# Interface Requirements of a Minibinder for a YkgJ Family Protein

The binder covers a mixed surface of helices, loops and an exposed C-terminal strand on its target, a YkgJ family cysteine cluster protein from Desulfuromonadia. It is a 63-residue miniprotein with two helices and two strands. All structures and binding effects described here come from computation, not experiment.

Target sequence: MHHHRQQLWQQIVTEVQEHYQNLGQDEKDWLSPKLSAIADLQGRLNDLFVTADGEHHCRACAGGCCHAGHNHMTLVNLLHYVARQQPLPAPDFRQSCPFLGAQGCLLPPSRRPYNCISFNCDIIESCWSDADLKQFYRIESELRRHYLTLARRYAGAAMTGLLLQYARLQGRSFFYLLPATKPKDLCHDDLEF

Starting binder: MSIIEKIRELAKKFSKLSAREFFERLEELLLEVPPDEDFDVIVFYDESKGTFKIRIFYFDREV

Each step substitutes binder residues in the baseline, the best design so far.

## 1. Asp40 to Leu

Asp40, on the binder's first strand, touches target Ala158 and Met159 and hydrogen-bonds to the Met159 backbone and Thr160. The complex bearing Leu40 is predicted to be looser than the baseline. Leucine keeps the packing, but its side chain cannot accept hydrogen bonds, which probably explains the loss. Binder Val41 also loses its backbone bond to Thr160.

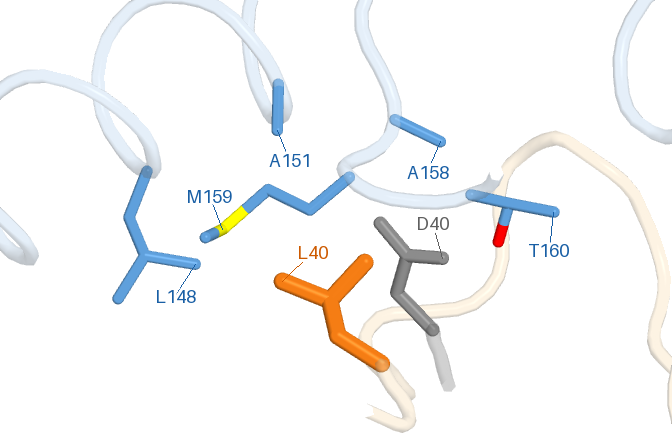
Asp40 to Leu, with the old side chain gray, the new one orange, and target residues including Ala158, Met159 and Thr160 blue. Each close-up shows one of several predicted models, with close polar atoms joined by dashes; the text follows the consensus of the predictions, so the two can differ.

## 2. Pro34 to Ile, Phe52 to His, Ile54 to Leu and Arg61 to Lys

Pro34 grazes target Arg168 from a loop. Phe52 and Ile54, on the second strand, pair with the target's terminal strand and contact Phe193, while Arg61 hydrogen-bonds to the backbone of target Arg152 and Pro179. The variant's computed grip is looser than before. Its placement is too uncertain to reveal new contacts or implicate any one substitution.

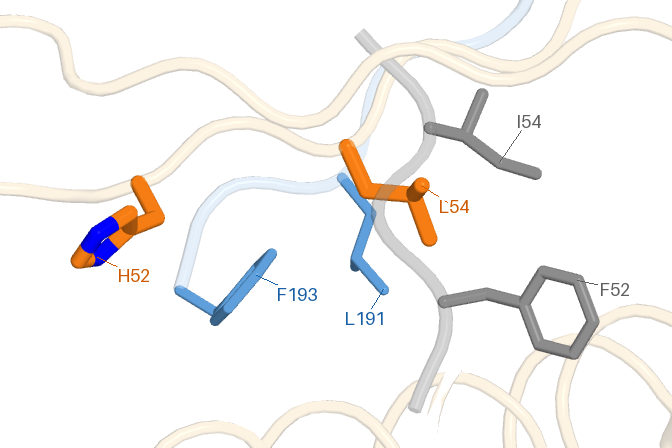
Ile54 to Leu and Phe52 to His, with target Leu191 and Phe193.

## 3. Ile54 to Leu

Ile54, which pairs with the backbone of target Leu191 and rests against Phe193, now changes alone. The variant is expected to keep roughly the baseline's affinity and is not adopted. Leucine, an equally large hydrophobic residue, preserves both contacts, suggesting that this substitution alone did not cause the loss in step 2.

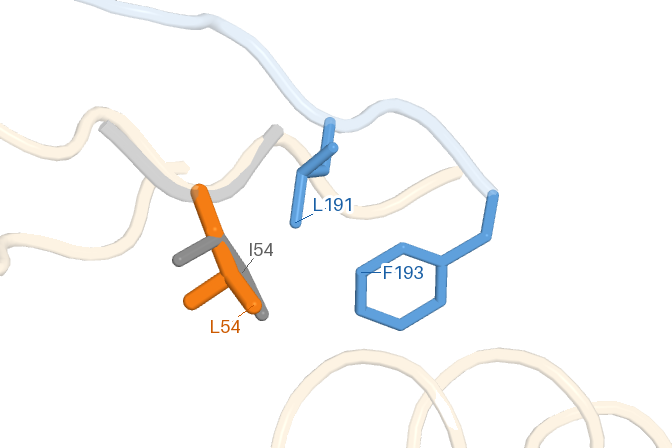
Ile54 to Leu beside target Leu191 and Phe193.

## 4. Ala19 to Ile and Phe57 to Leu

Ala19, on the second helix, touches target His67. Phe57, on the second strand, lies against target Arg144, Leu148, Met159 and His188. The substitutions leave a design predicted to bind more weakly. Ile19 still meets His67, but Leu57 reaches only Leu186 and His188. Losing the ring's broad packing is a plausible cause, although neither change is isolated.

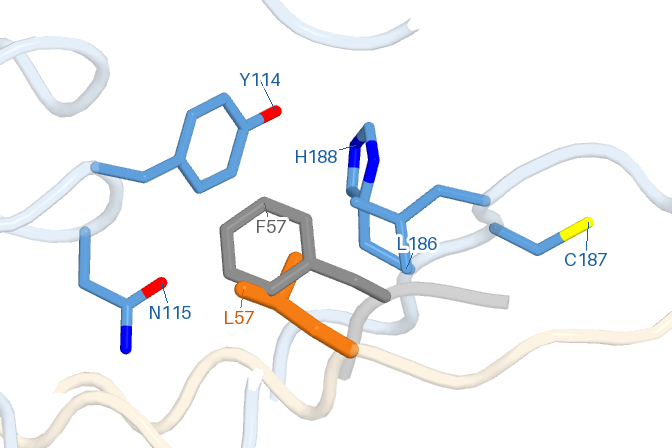
Phe57 to Leu near target Leu186 and His188, with the old binder overlaid on the new pose.

## 5. Glu27 to Val, Asp40 to Met, Phe57 to Met and Asp60 to Leu

Helical Glu27 and loop residue Asp60 form salt bridges with target Arg5 and Lys184, respectively. Asp40 bonds to the target's Met159 and Thr160, and Phe57 covers the patch around Leu148. The modelled complex is far looser than the baseline. No reliable arrangement emerges, so the cause is uncertain, though the substitutions remove both interacting carboxylates and an aromatic ring.

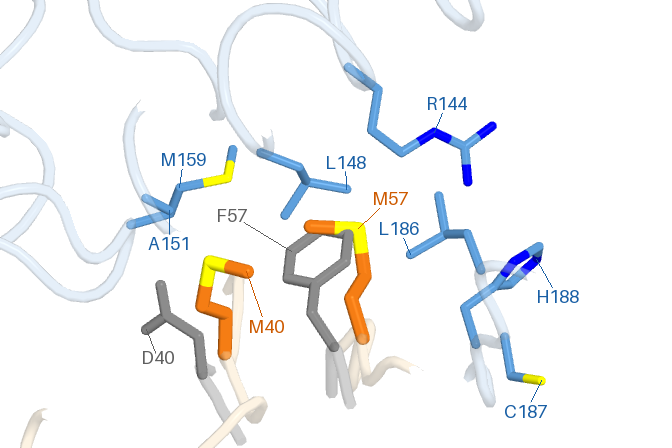
Phe57 to Met and Asp40 to Met, with target Arg144, Leu148, Met159 and His188.

## 6. Ala19 to Gly

This substitution removes the methyl group of Ala19, which sits against target His67. The predicted grip is about as tight as before, and the baseline stands. Gly19 has no stable target contact, while binder Asp60 gains a salt bridge to target Lys182. The alanine contact therefore seems dispensable.

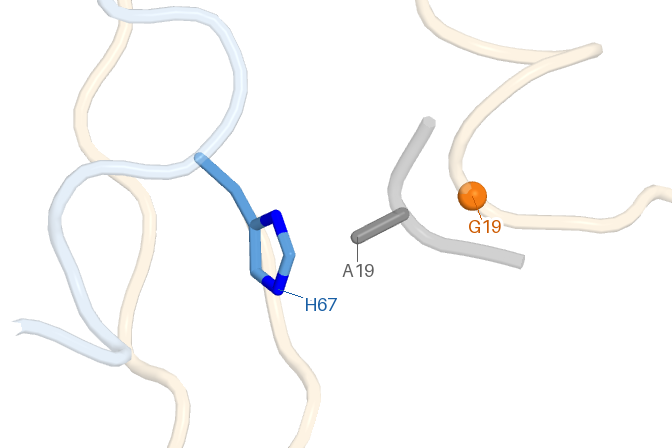
Ala19 to Gly beside target His67.

## 7. Lys49 to Met

Lys49, in the loop between the binder's strands, forms a salt bridge with target Asp122. The variant is expected to retain similar affinity and is not carried forward. Methionine still touches Asp122, binder Asp46 gains a hydrogen bond to that residue's backbone, and binder Ser48 meets target Ile123. These additions may offset the lost charge pair.

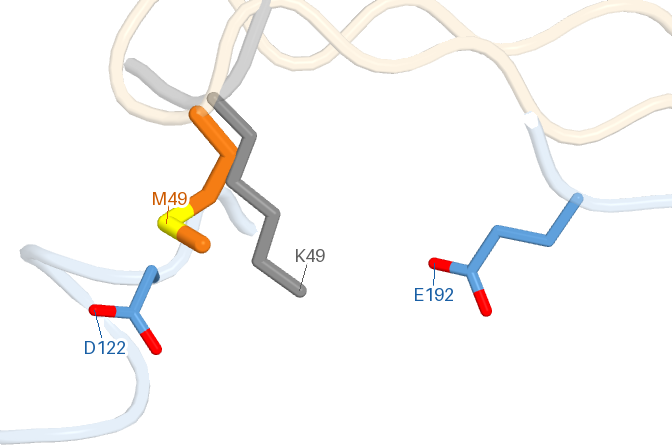
Lys49 to Met with target Asp122 and Glu192.

## 8. Phe44 to Leu and Ile54 to Leu

Phe44, on the first strand, contacts target Asn115 and Phe119, while Ile54 meets target Leu191 and Phe193. The pair leaves a binder predicted to be about equally good, so the baseline stays. Leu44 keeps Phe119 but loses Asn115, and Leu54 retains its partners. An aliphatic side chain apparently suffices at position 44.

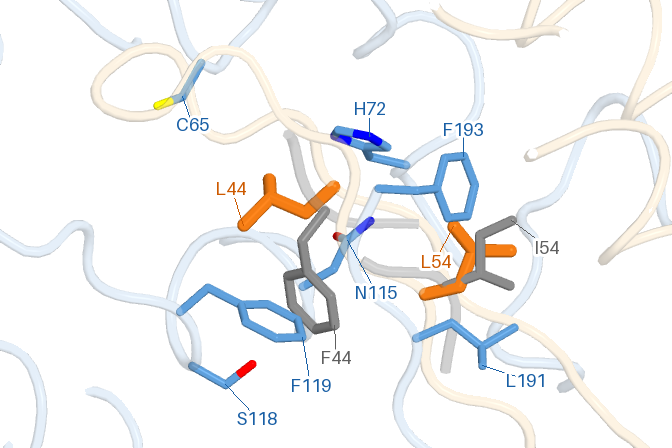
Phe44 to Leu and Ile54 to Leu, with target Asn115, Phe119, Leu191 and Phe193.

## 9. Val43 to Ala

Val43, on the first strand, hydrogen-bonds through its backbone to target Asn115. The complex bearing Ala43 is predicted to be tighter, and this design becomes the baseline. The backbone bond persists, and binder Pro35 eases away from target Arg168. These contacts do not explain the gain, which may arise from how the strand sits within the binder.

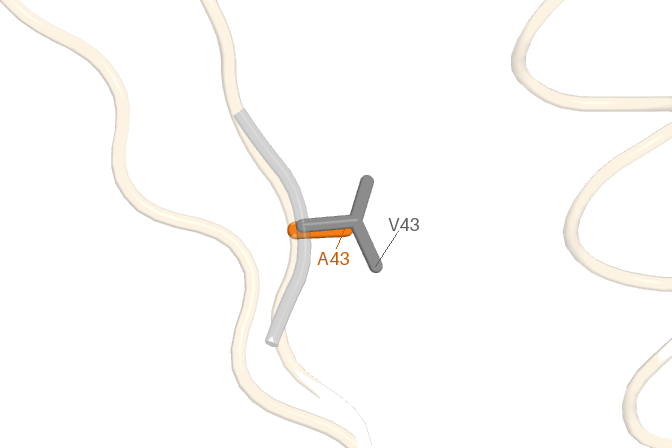
Val43 to Ala, with no target residue near enough to draw.

## 10. Arg8 to His, Phe23 to Tyr, Asp40 to Val and Phe52 to Ser

On the helices, Arg8 forms a salt bridge with target Asp189 and touches Leu191, while Phe23 meets target His67 and Ala68. Asp40 bonds to target Met159 and Thr160, and Phe52 lies against target Phe193. The variant's computed grip is far looser than before.

His8 hydrogen-bonds to Asp189 but leaves Leu191, and Tyr23 keeps only Ala68. Val40 touches target Tyr114 and Met159 without hydrogen bonding, and Ser52 retains only backbone pairing. The lost Asp40 bonds probably contribute, as in step 1, but the other substitutions may share responsibility.

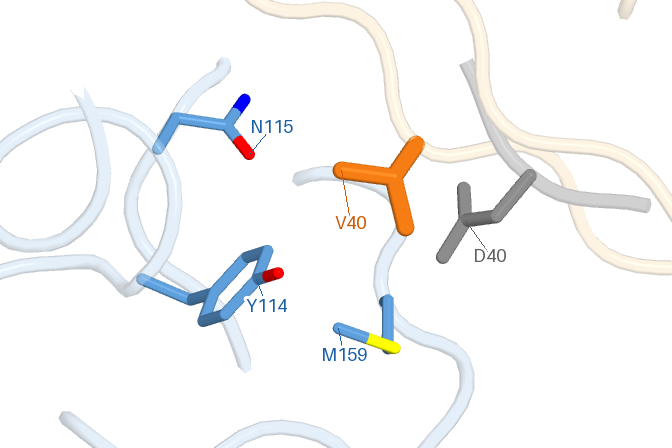
Asp40 to Val near target Tyr114, Asn115 and Met159, with the old binder overlaid on the new pose.

## 11. Arg8 to Lys and Pro35 to Ala

Arg8 engages target Asp189 and Leu191, whereas loop residue Pro35 only brushes the surface around target Arg168. The variant is predicted to gain affinity, and both substitutions are kept. Lys8 gives up the salt bridge and lies against Leu191 and Phe193, while Ala35 settles onto Arg168 and Leu169. Binder Lys12 also reaches Phe193. Closer packing at either site could account for the gain.

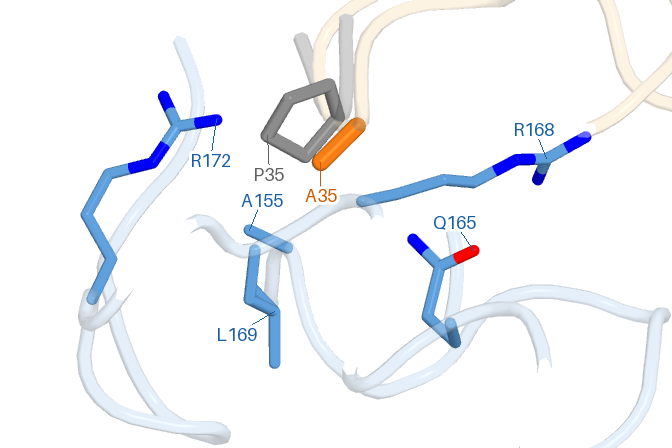
Pro35 to Ala among target Gln165, Arg168, Leu169 and Arg172.

## 12. Val41 to Thr

Val41, on the first strand, makes only glancing contact with target Thr160. Threonine leaves the design a weaker binder by prediction. Thr41 gains a backbone hydrogen bond to Thr160, but binder Phe44 loses target Asn120 and Cys121, and packing around target Phe193 shifts. Those rearrangements may outweigh the added bond.

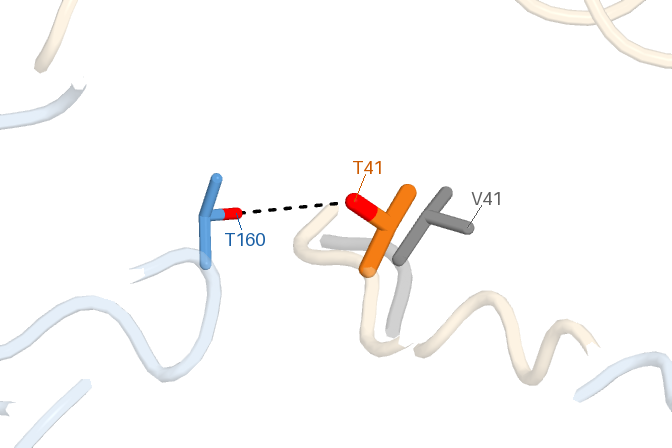
Val41 to Thr beside target Thr160.

## 13. Val41 to Leu and Ile54 to Leu

Val41 skims target Thr160, and Ile54 contacts target Leu191 and Phe193. The modelled complex with both leucines is looser than the baseline. Leu54 shifts its packing from Phe193 to Leu191. Leu41, like threonine, gains the backbone bond while binder Phe44 loses the same partners. Because polar and nonpolar replacements behave alike, valine's shape may be what matters, although Leu54 could contribute here.

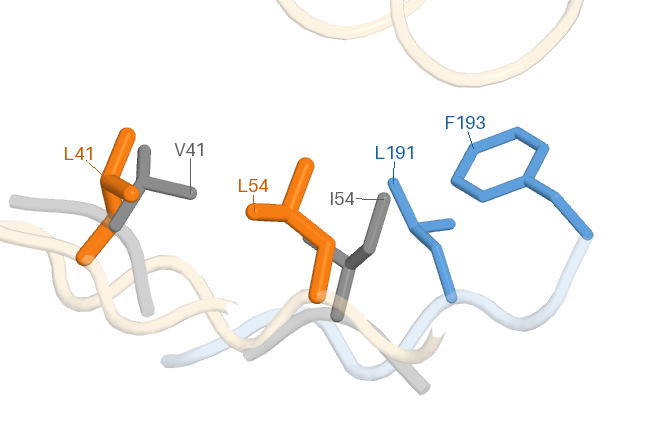
Val41 to Leu and Ile54 to Leu, with target Leu191 and Phe193.

## 14. Lys13 to Glu, Glu37 to Ser, Phe52 to Ile and Ile54 to Leu

Helical Lys13 and loop residue Glu37 have no persistent target contacts. Phe52 and Ile54 pair with the backbones of target Phe193 and Leu191. The variant's predicted grip is tighter than before, and all four substitutions enter the baseline.

Glu13 and Ser37 remain unengaged, and strand pairing survives. Binder Phe44, Asp46 and Lys53 gain contacts with target Asn115, Phe119 and Asp190, respectively, while some other first-strand contacts disappear. A subtle repositioning may help, but no single substitution can be credited.

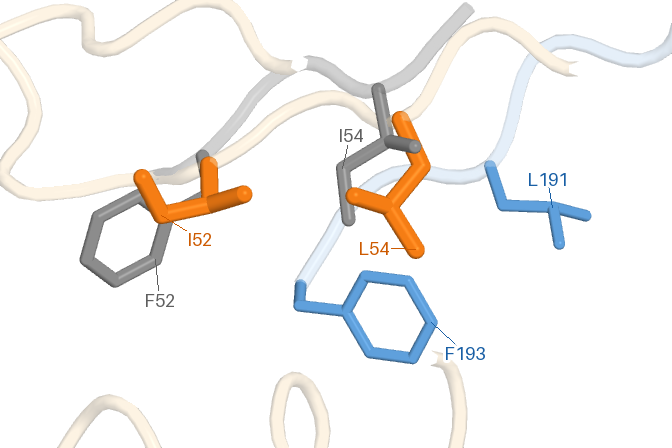
Phe52 to Ile and Ile54 to Leu, with target Leu191 and Phe193.

## 15. Ala19 to Ser and Ala43 to Leu

Ala19 rests against target His67, and the Ala43 backbone bonds to target Asn115. The variant is expected to keep about the same affinity and is not adopted. Ser19 only grazes His67, while Leu43 preserves the bond. Tolerance of leucine hints that step 9 owed more to removing valine's beta branch than to reducing size, though the paired substitution limits that inference.

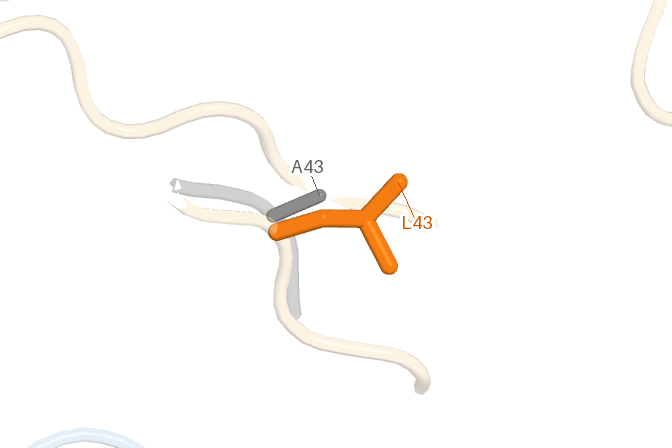
Ala43 to Leu, with no target residue within drawing distance.

## The resulting design and the target's preferences

The best design is that of step 14, predicted to bind far better than the start. It carries Arg8 to Lys, Lys13 to Glu, Pro35 to Ala, Glu37 to Ser, Val43 to Ala, Phe52 to Ile and Ile54 to Leu.

Final binder: MSIIEKIKELAKEFSKLSAREFFERLEELLLEVPADSDFDVIAFYDESKGTIKLRIFYFDREV

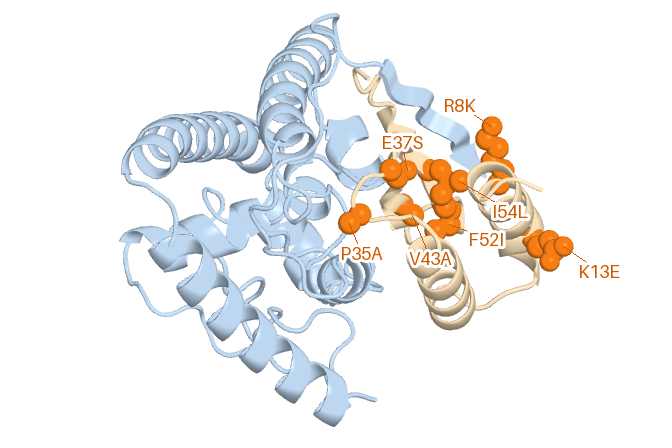
The whole final complex, with the target pale blue, the binder pale orange and side chains that differ from the start as orange spheres.

The predictions favor a binder whose residues 52, 54, 56 and 58 pair with the target's terminal strand, from Phe193 to Cys187. Hydrophobic side chains suit positions 52 and 54, with binder Lys8, Ala11 and Lys12 covering target Leu191 and Phe193. An aromatic ring appears preferable at 57, against target Leu148 and Met159. Binder Arg55 forms salt bridges with target Glu140 and Asp190, and binder Glu27 with target Arg5, although neither is tested alone.

On the binder's first strand, the predictions favor a hydrogen-bond acceptor such as aspartate at 40, valine at 41, and alanine or possibly leucine at 43. Alanine fits at 35, and positions 19, 44 and 49 allow some variation. The changes to avoid are hydrophobic replacement of Asp40, exchange of Val41 for threonine or leucine and, less certainly, polar residues at 52 or loss of the Phe57 ring.